A loop methionine, flanked by an aspartate, a glycine and a lysine, sits at the centre of the site studied here on bacterial coenzyme PQQ synthesis protein D (PqqD). The binder is a nanobody. All structures are predictions, and every effect on binding is computed from them rather than measured.

Target sequence: MPTSNQEVLSIVFRILEGLEYEVSPEGIVTILEKQEHKVQKFFRRLRFNIPKYKRISLDEYGSYIFLQIDGMKTVKDIGEKLEAKYGDKAQPLYERLLLFLNHIEVNCHYIEKINF

Starting nanobody: DVQLVESGGGLVQPGGSLRLSCAASGRTSSIYIMGWFRQAPGKEREFVVAINDDGRTRDAVSLEGRFTISRDNAKNTVYLQINSLRPEDTAVYYCASQPRRRIRNPESPNGYDYWGQGTLVTVSS

Residues are numbered sequentially along each chain, not by an antibody scheme. Each candidate is made from and compared with the reference, the best design so far.

## Candidate 1: N52A and P106V

In CDR2, N52 hydrogen-bonds to target D70 and rests on the central methionine, M72, while P106 in CDR3 lies against target G71 and M72. Together, N52A and P106V are predicted to destabilize the complex severely. No reliable pose emerges, so the new contacts are unknown. Losing the bond to D70 is a plausible cause, but the swaps cannot be separated. The starting design remains the reference.

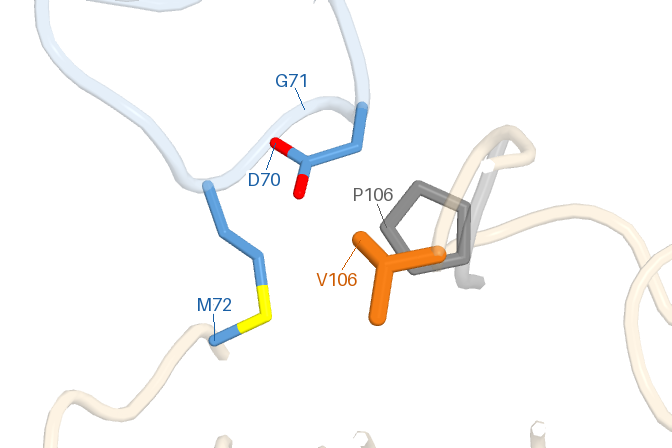
P106V beside target D70, G71 and M72, with the old side chain in gray, the new one in orange and target residues in blue. Here and below, any dashes link polar atoms that lie close in one sampled model; the text counts only contacts that most of the models share.

## Candidate 2: R58K

R58K replaces a CDR2 arginine that hydrogen-bonds to the backbone of target G71 and touches M72 and I114. Predicted stability is essentially unchanged, and R58 stays. Lysine keeps only the M72 contact, and binder P106 loses touch with target G71, suggesting that the lost contacts contribute little.

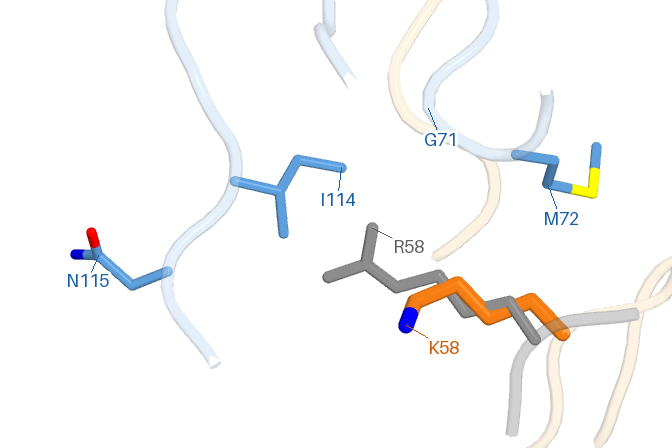
R58K with target G71, M72 and I114.

## Candidate 3: R104K

R104 in CDR3 hydrogen-bonds to the target's L19 backbone, forms a salt bridge with E20 and leans on Y21. R104K is expected neither to help nor to hurt, and is not kept. Lysine merely grazes target L19 and D70, so the contacts do not explain why so little changes.

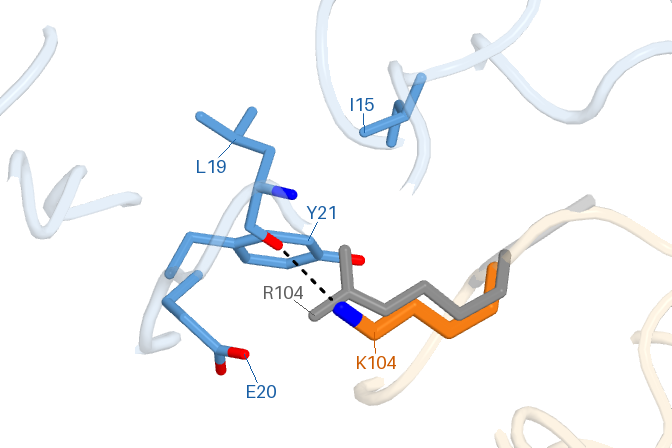
R104K with target L19, E20 and Y21.

## Candidate 4: I103V

I103V shortens a CDR3 side chain that sits against target L67 and D70 while its backbone hydrogen-bonds to Y21. The swap is predicted to stabilize the complex and enters the reference. Valine keeps the same partners, and binder P106 loses its contact with target G71. The smaller side chain may fit more easily, though the contacts show no clear cause.

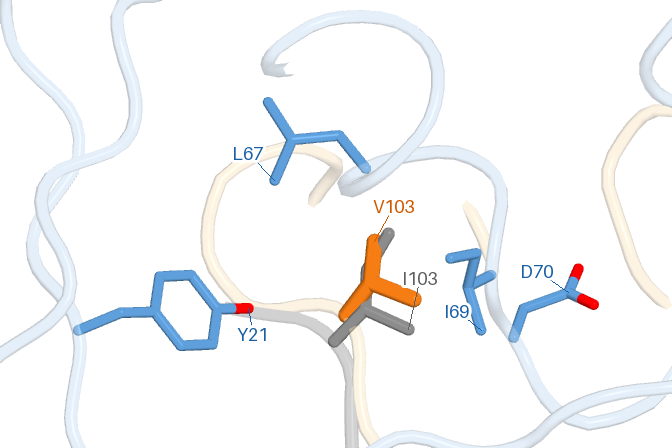
I103V with target Y21, L67 and D70.

## Candidate 5: Y32F

Y32 in CDR1 rests on target D70 and hydrogen-bonds to both D70 and K73. Y32F, which removes its hydroxyl, is expected to help and is carried forward. The ring stays on D70 without those bonds. Elsewhere, binder R101 gains contact with target V23, and binder D54 loses its salt bridge to target K73. The hydroxyl's bonds may not have repaid the cost of taking it out of water.

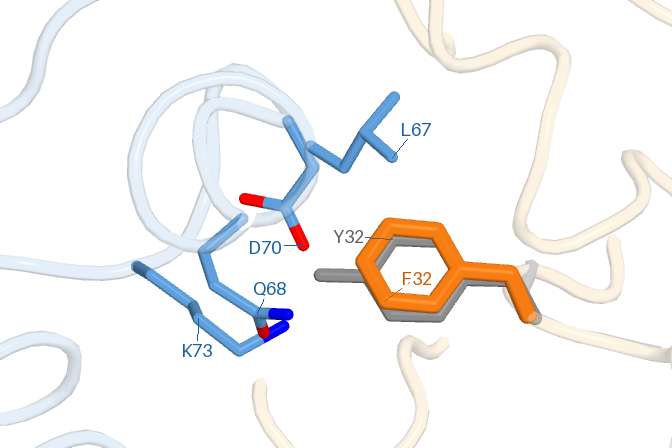
Y32F with target Q68, D70 and K73.

## Candidate 6: R56Y

R56Y exchanges the CDR2 arginine that forms a salt bridge with target D77 for a neutral ring. The predicted destabilization is large, and R56 is retained. Tyrosine lies against target K73 and D77, and the pose shifts. Binder D53 loses its salt bridges to target K73 and K81, although binder D54 regains K73. The charge pair with D77 probably helps hold CDR2 in register.

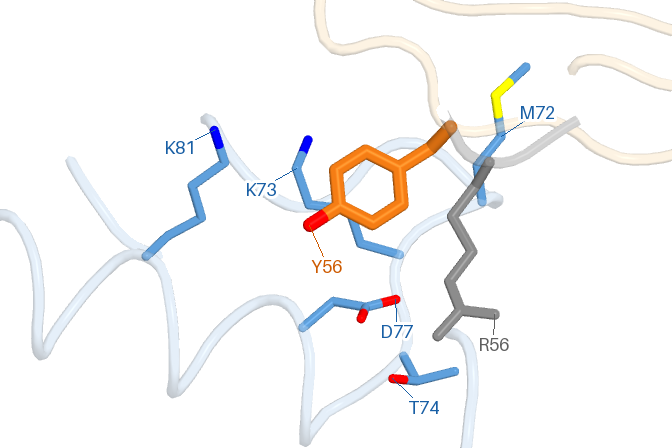
R56Y with target K73, D77 and K81.

## Candidate 7: D54W

D54 in CDR2 pairs with target K81 but also sits near the like charge of D77. D54W is expected to hurt badly and is dropped. Tryptophan lies against both target residues, and binder A50 reaches target M72. In CDR3, V103 and R104 lose contact with target L67 and Y21, respectively. Bulk seems a poor substitute for the salt bridge, even with the repulsion removed.

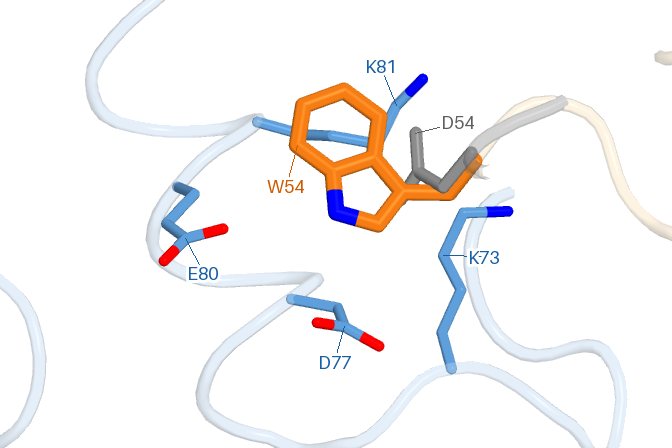
D54W with target D77, E80 and K81.

## Candidate 8: D54W and V103N

This candidate combines D54W, at the partner of target K81, with V103N, where valine touches target L67 and D70 and bonds through its backbone to Y21. The pair is predicted to destabilize the complex greatly, so the reference stands. W54 contacts target D77, E80 and K81 and hydrogen-bonds to E80. N103 bonds to the target's I69 backbone and touches D70. D54W alone could account for the result, leaving the effect of V103N unclear.

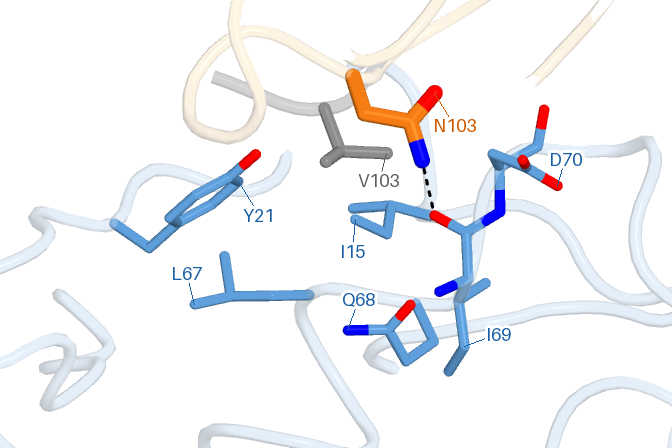
V103N with target Y21, L67, I69 and D70.

## Candidate 9: N105H and P106F

In CDR3, N105 only brushes target R14 and E17, and P106 rests on M72. N105H with P106F is predicted to stabilize the complex, and both join the reference. Histidine settles against target R14 and E17 and hydrogen-bonds to E17 and the I15 backbone, while phenylalanine covers G71 and M72. Binder R58 and R104 lose their bonds to the target backbone, and R104 leaves target Y21. Fuller coverage by the larger rings likely outweighs these losses, though neither swap can be credited alone.

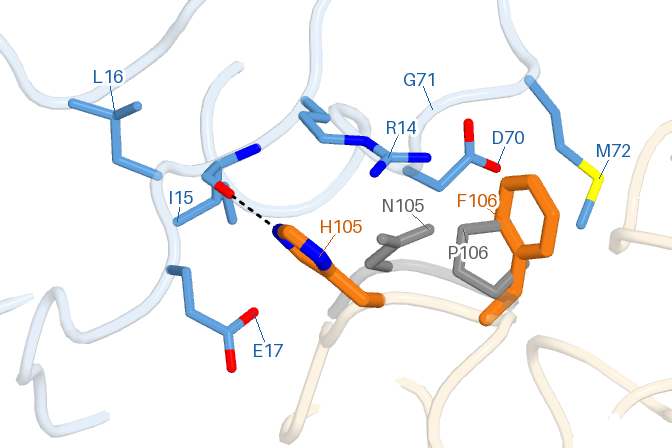
N105H and P106F with target R14, I15, E17, G71 and M72.

## Candidate 10: N52W and F106L

N52W enlarges the CDR2 residue that bonds to target D70 and touches M72, and F106L removes the ring over target G71 and M72. The combination is expected to hurt severely and is discarded. The nanobody can no longer be placed with confidence. Crowding by tryptophan, loss of the D70 bond or poorer coverage of M72 could each be responsible.

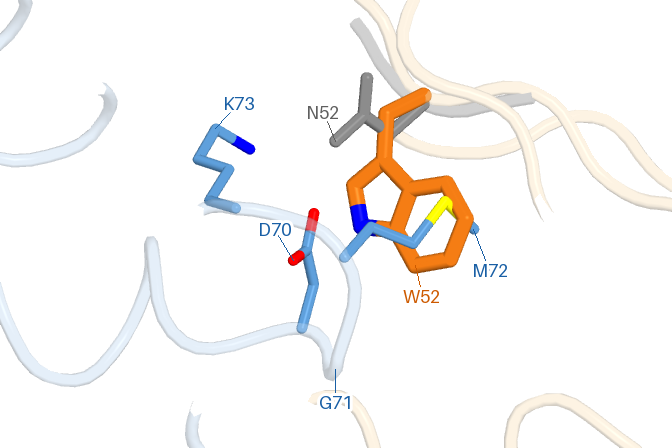
N52W, laid onto the reference pose, with target D70, G71, M72 and K73.

## Candidate 11: E107M

E107 in CDR3 forms a salt bridge with target R14. E107M is predicted to destabilize the complex, so glutamate stays. Methionine finds no lasting partner. Binder H105 gains a hydrogen bond to target R14 but loses its hold on I15 and E17, while binder R101 picks up target P25. A negative charge near R14 may help keep H105 seated.

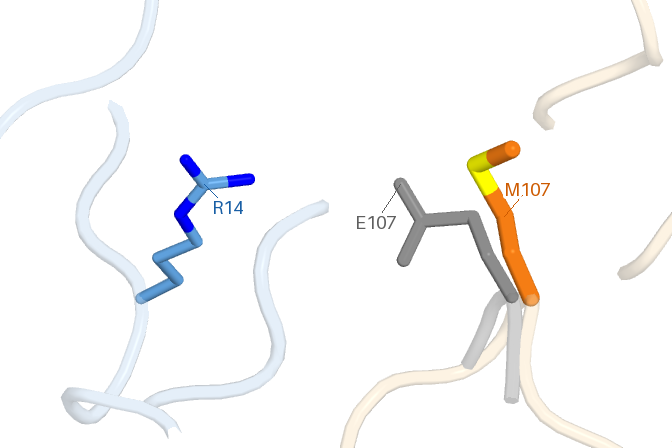
E107M with target R14.

## Candidate 12: R101G and V103N

In CDR3, R101 touches target V23 and bonds to the backbone of S24 and P25. V103 sits against target I15, L67 and D70, with a backbone bond to Y21. R101G and V103N together are expected to help, and the candidate becomes the reference.

Glycine makes only glancing contact, while N103 stays on target L67 and hydrogen-bonds to the backbone of L67 and I69. Binder R102 takes over the backbone bond to target Y21, binder R104 regains its bond to target L19, and binder F32 reaches target Q68. Glycine's flexibility may let the loop resettle around the asparagine, but neither swap is tested alone.

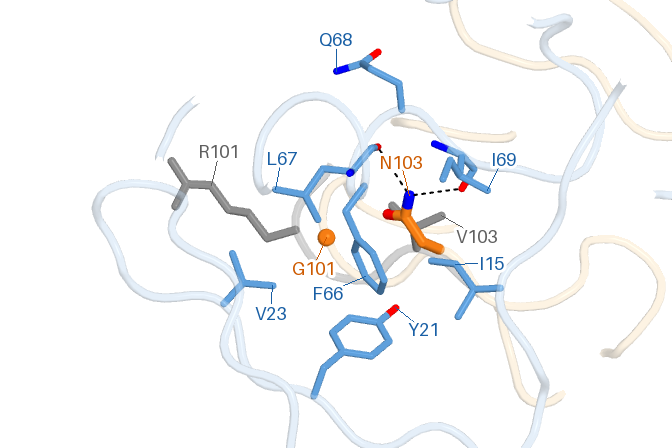
R101G and V103N with target Y21, V23, L67 and I69.

## Candidate 13: E107D

E107D shortens the CDR3 glutamate, which by now only skims target R14. The expected effect is neutral, and the reference is unchanged. Aspartate makes no consistent contact, and binder D53 loses its salt bridge to target K81. Charge may matter more than reach here, although methionine was tried on a different reference.

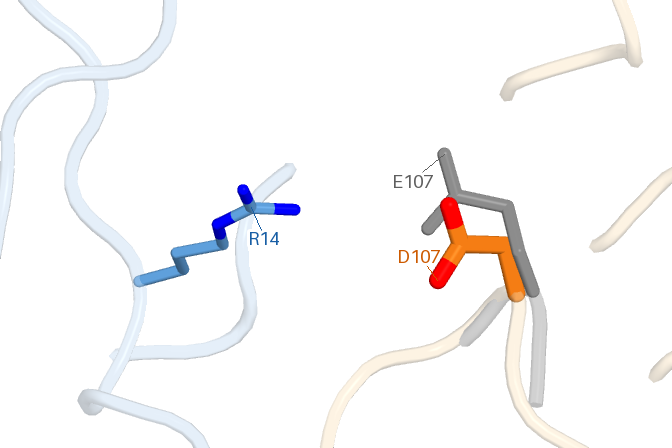
E107D with target R14.

## Candidate 14: I33P and R104S

I33 in CDR1 lies on target M72, and R104 in CDR3 bonds to the target's L19 backbone and leans on Y21. I33P with R104S is predicted to destabilize the complex sharply, and neither is kept. Proline scarcely reaches M72, and serine touches target D70. Binder F32 loses target Q68 and D70, and binder N103 loses its bond to target L67. Proline may distort CDR1, but the shorter side chain at 104 could also contribute.

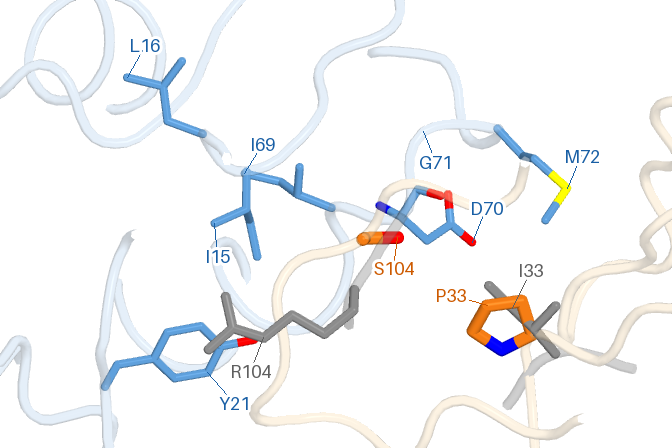
I33P and R104S with target Y21, D70 and M72.

## Candidate 15: N52L and N103S

N52L removes the amide that bonds to target D70 beside M72, and N103S shortens the residue that bonds to the target backbone at L67 and I69. These swaps are expected to hurt greatly, and the reference holds. The prediction gives no dependable pose. Leucine's side chain cannot hydrogen-bond and serine may fall short of its partners, so either could be the cause.

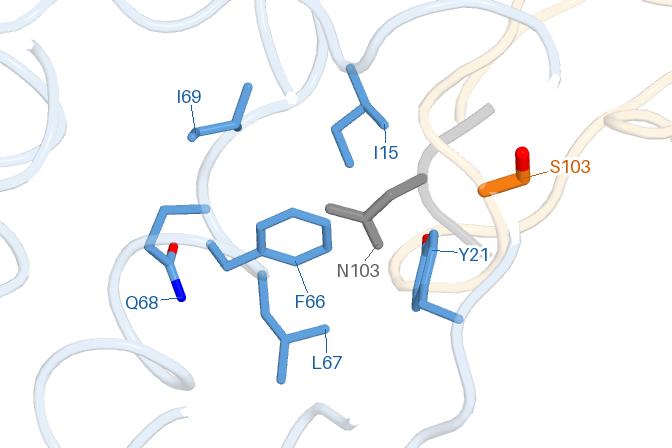
N103S with target Y21, L67 and I69.

## The resulting design

Candidate 12 is the best overall, carrying Y32F, R101G, I103N (by way of valine), N105H and P106F. Its complex is predicted to be far more stable than the starting one, with a confidently modelled interface.

Final sequence: DVQLVESGGGLVQPGGSLRLSCAASGRTSSIFIMGWFRQAPGKEREFVVAINDDGRTRDAVSLEGRFTISRDNAKNTVYLQINSLRPEDTAVYYCASQPRGRNRHFESPNGYDYWGQGTLVTVSS

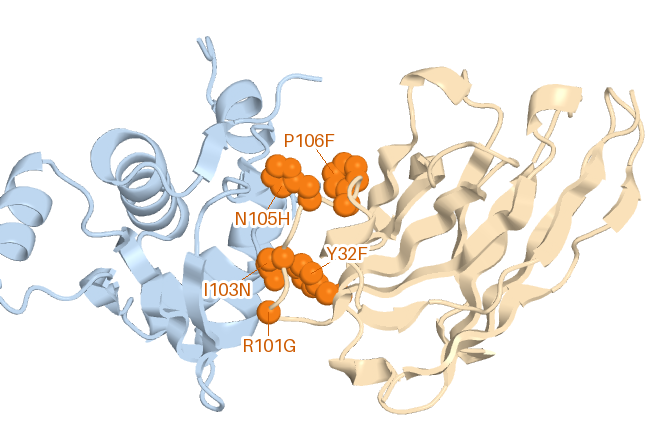
The whole final complex, with the target in pale blue, the binder in pale orange and side chains that differ from the start as orange spheres.

## What the predictions favor

The predictions favor enclosing the target loop from D70 to M72. Binder I33, N52, R56, R58 and F106 surround M72, and phenylalanine is preferred to tyrosine at 32, against D70. A small hydrogen-bonding side chain at 52 appears important: every candidate replacing N52 loses a reliable pose, though each carries a second swap.

Along the target helix, they favor complementary charges, with binder R56 facing D77 and binder D53 and D54 facing K81. In CDR3, they favor glycine at 101 paired with an asparagine at 103 that bonds to the target backbone, and histidine at 105 paired with phenylalanine at 106. An acidic residue suits 107, near target R14.

Charge-preserving swaps at binder 58, 104 and 107 are tolerated without predicted gain. The changes to avoid are aromatic replacements for the charges at 54 and 56, methionine at 107, and proline at 33 combined with serine at 104.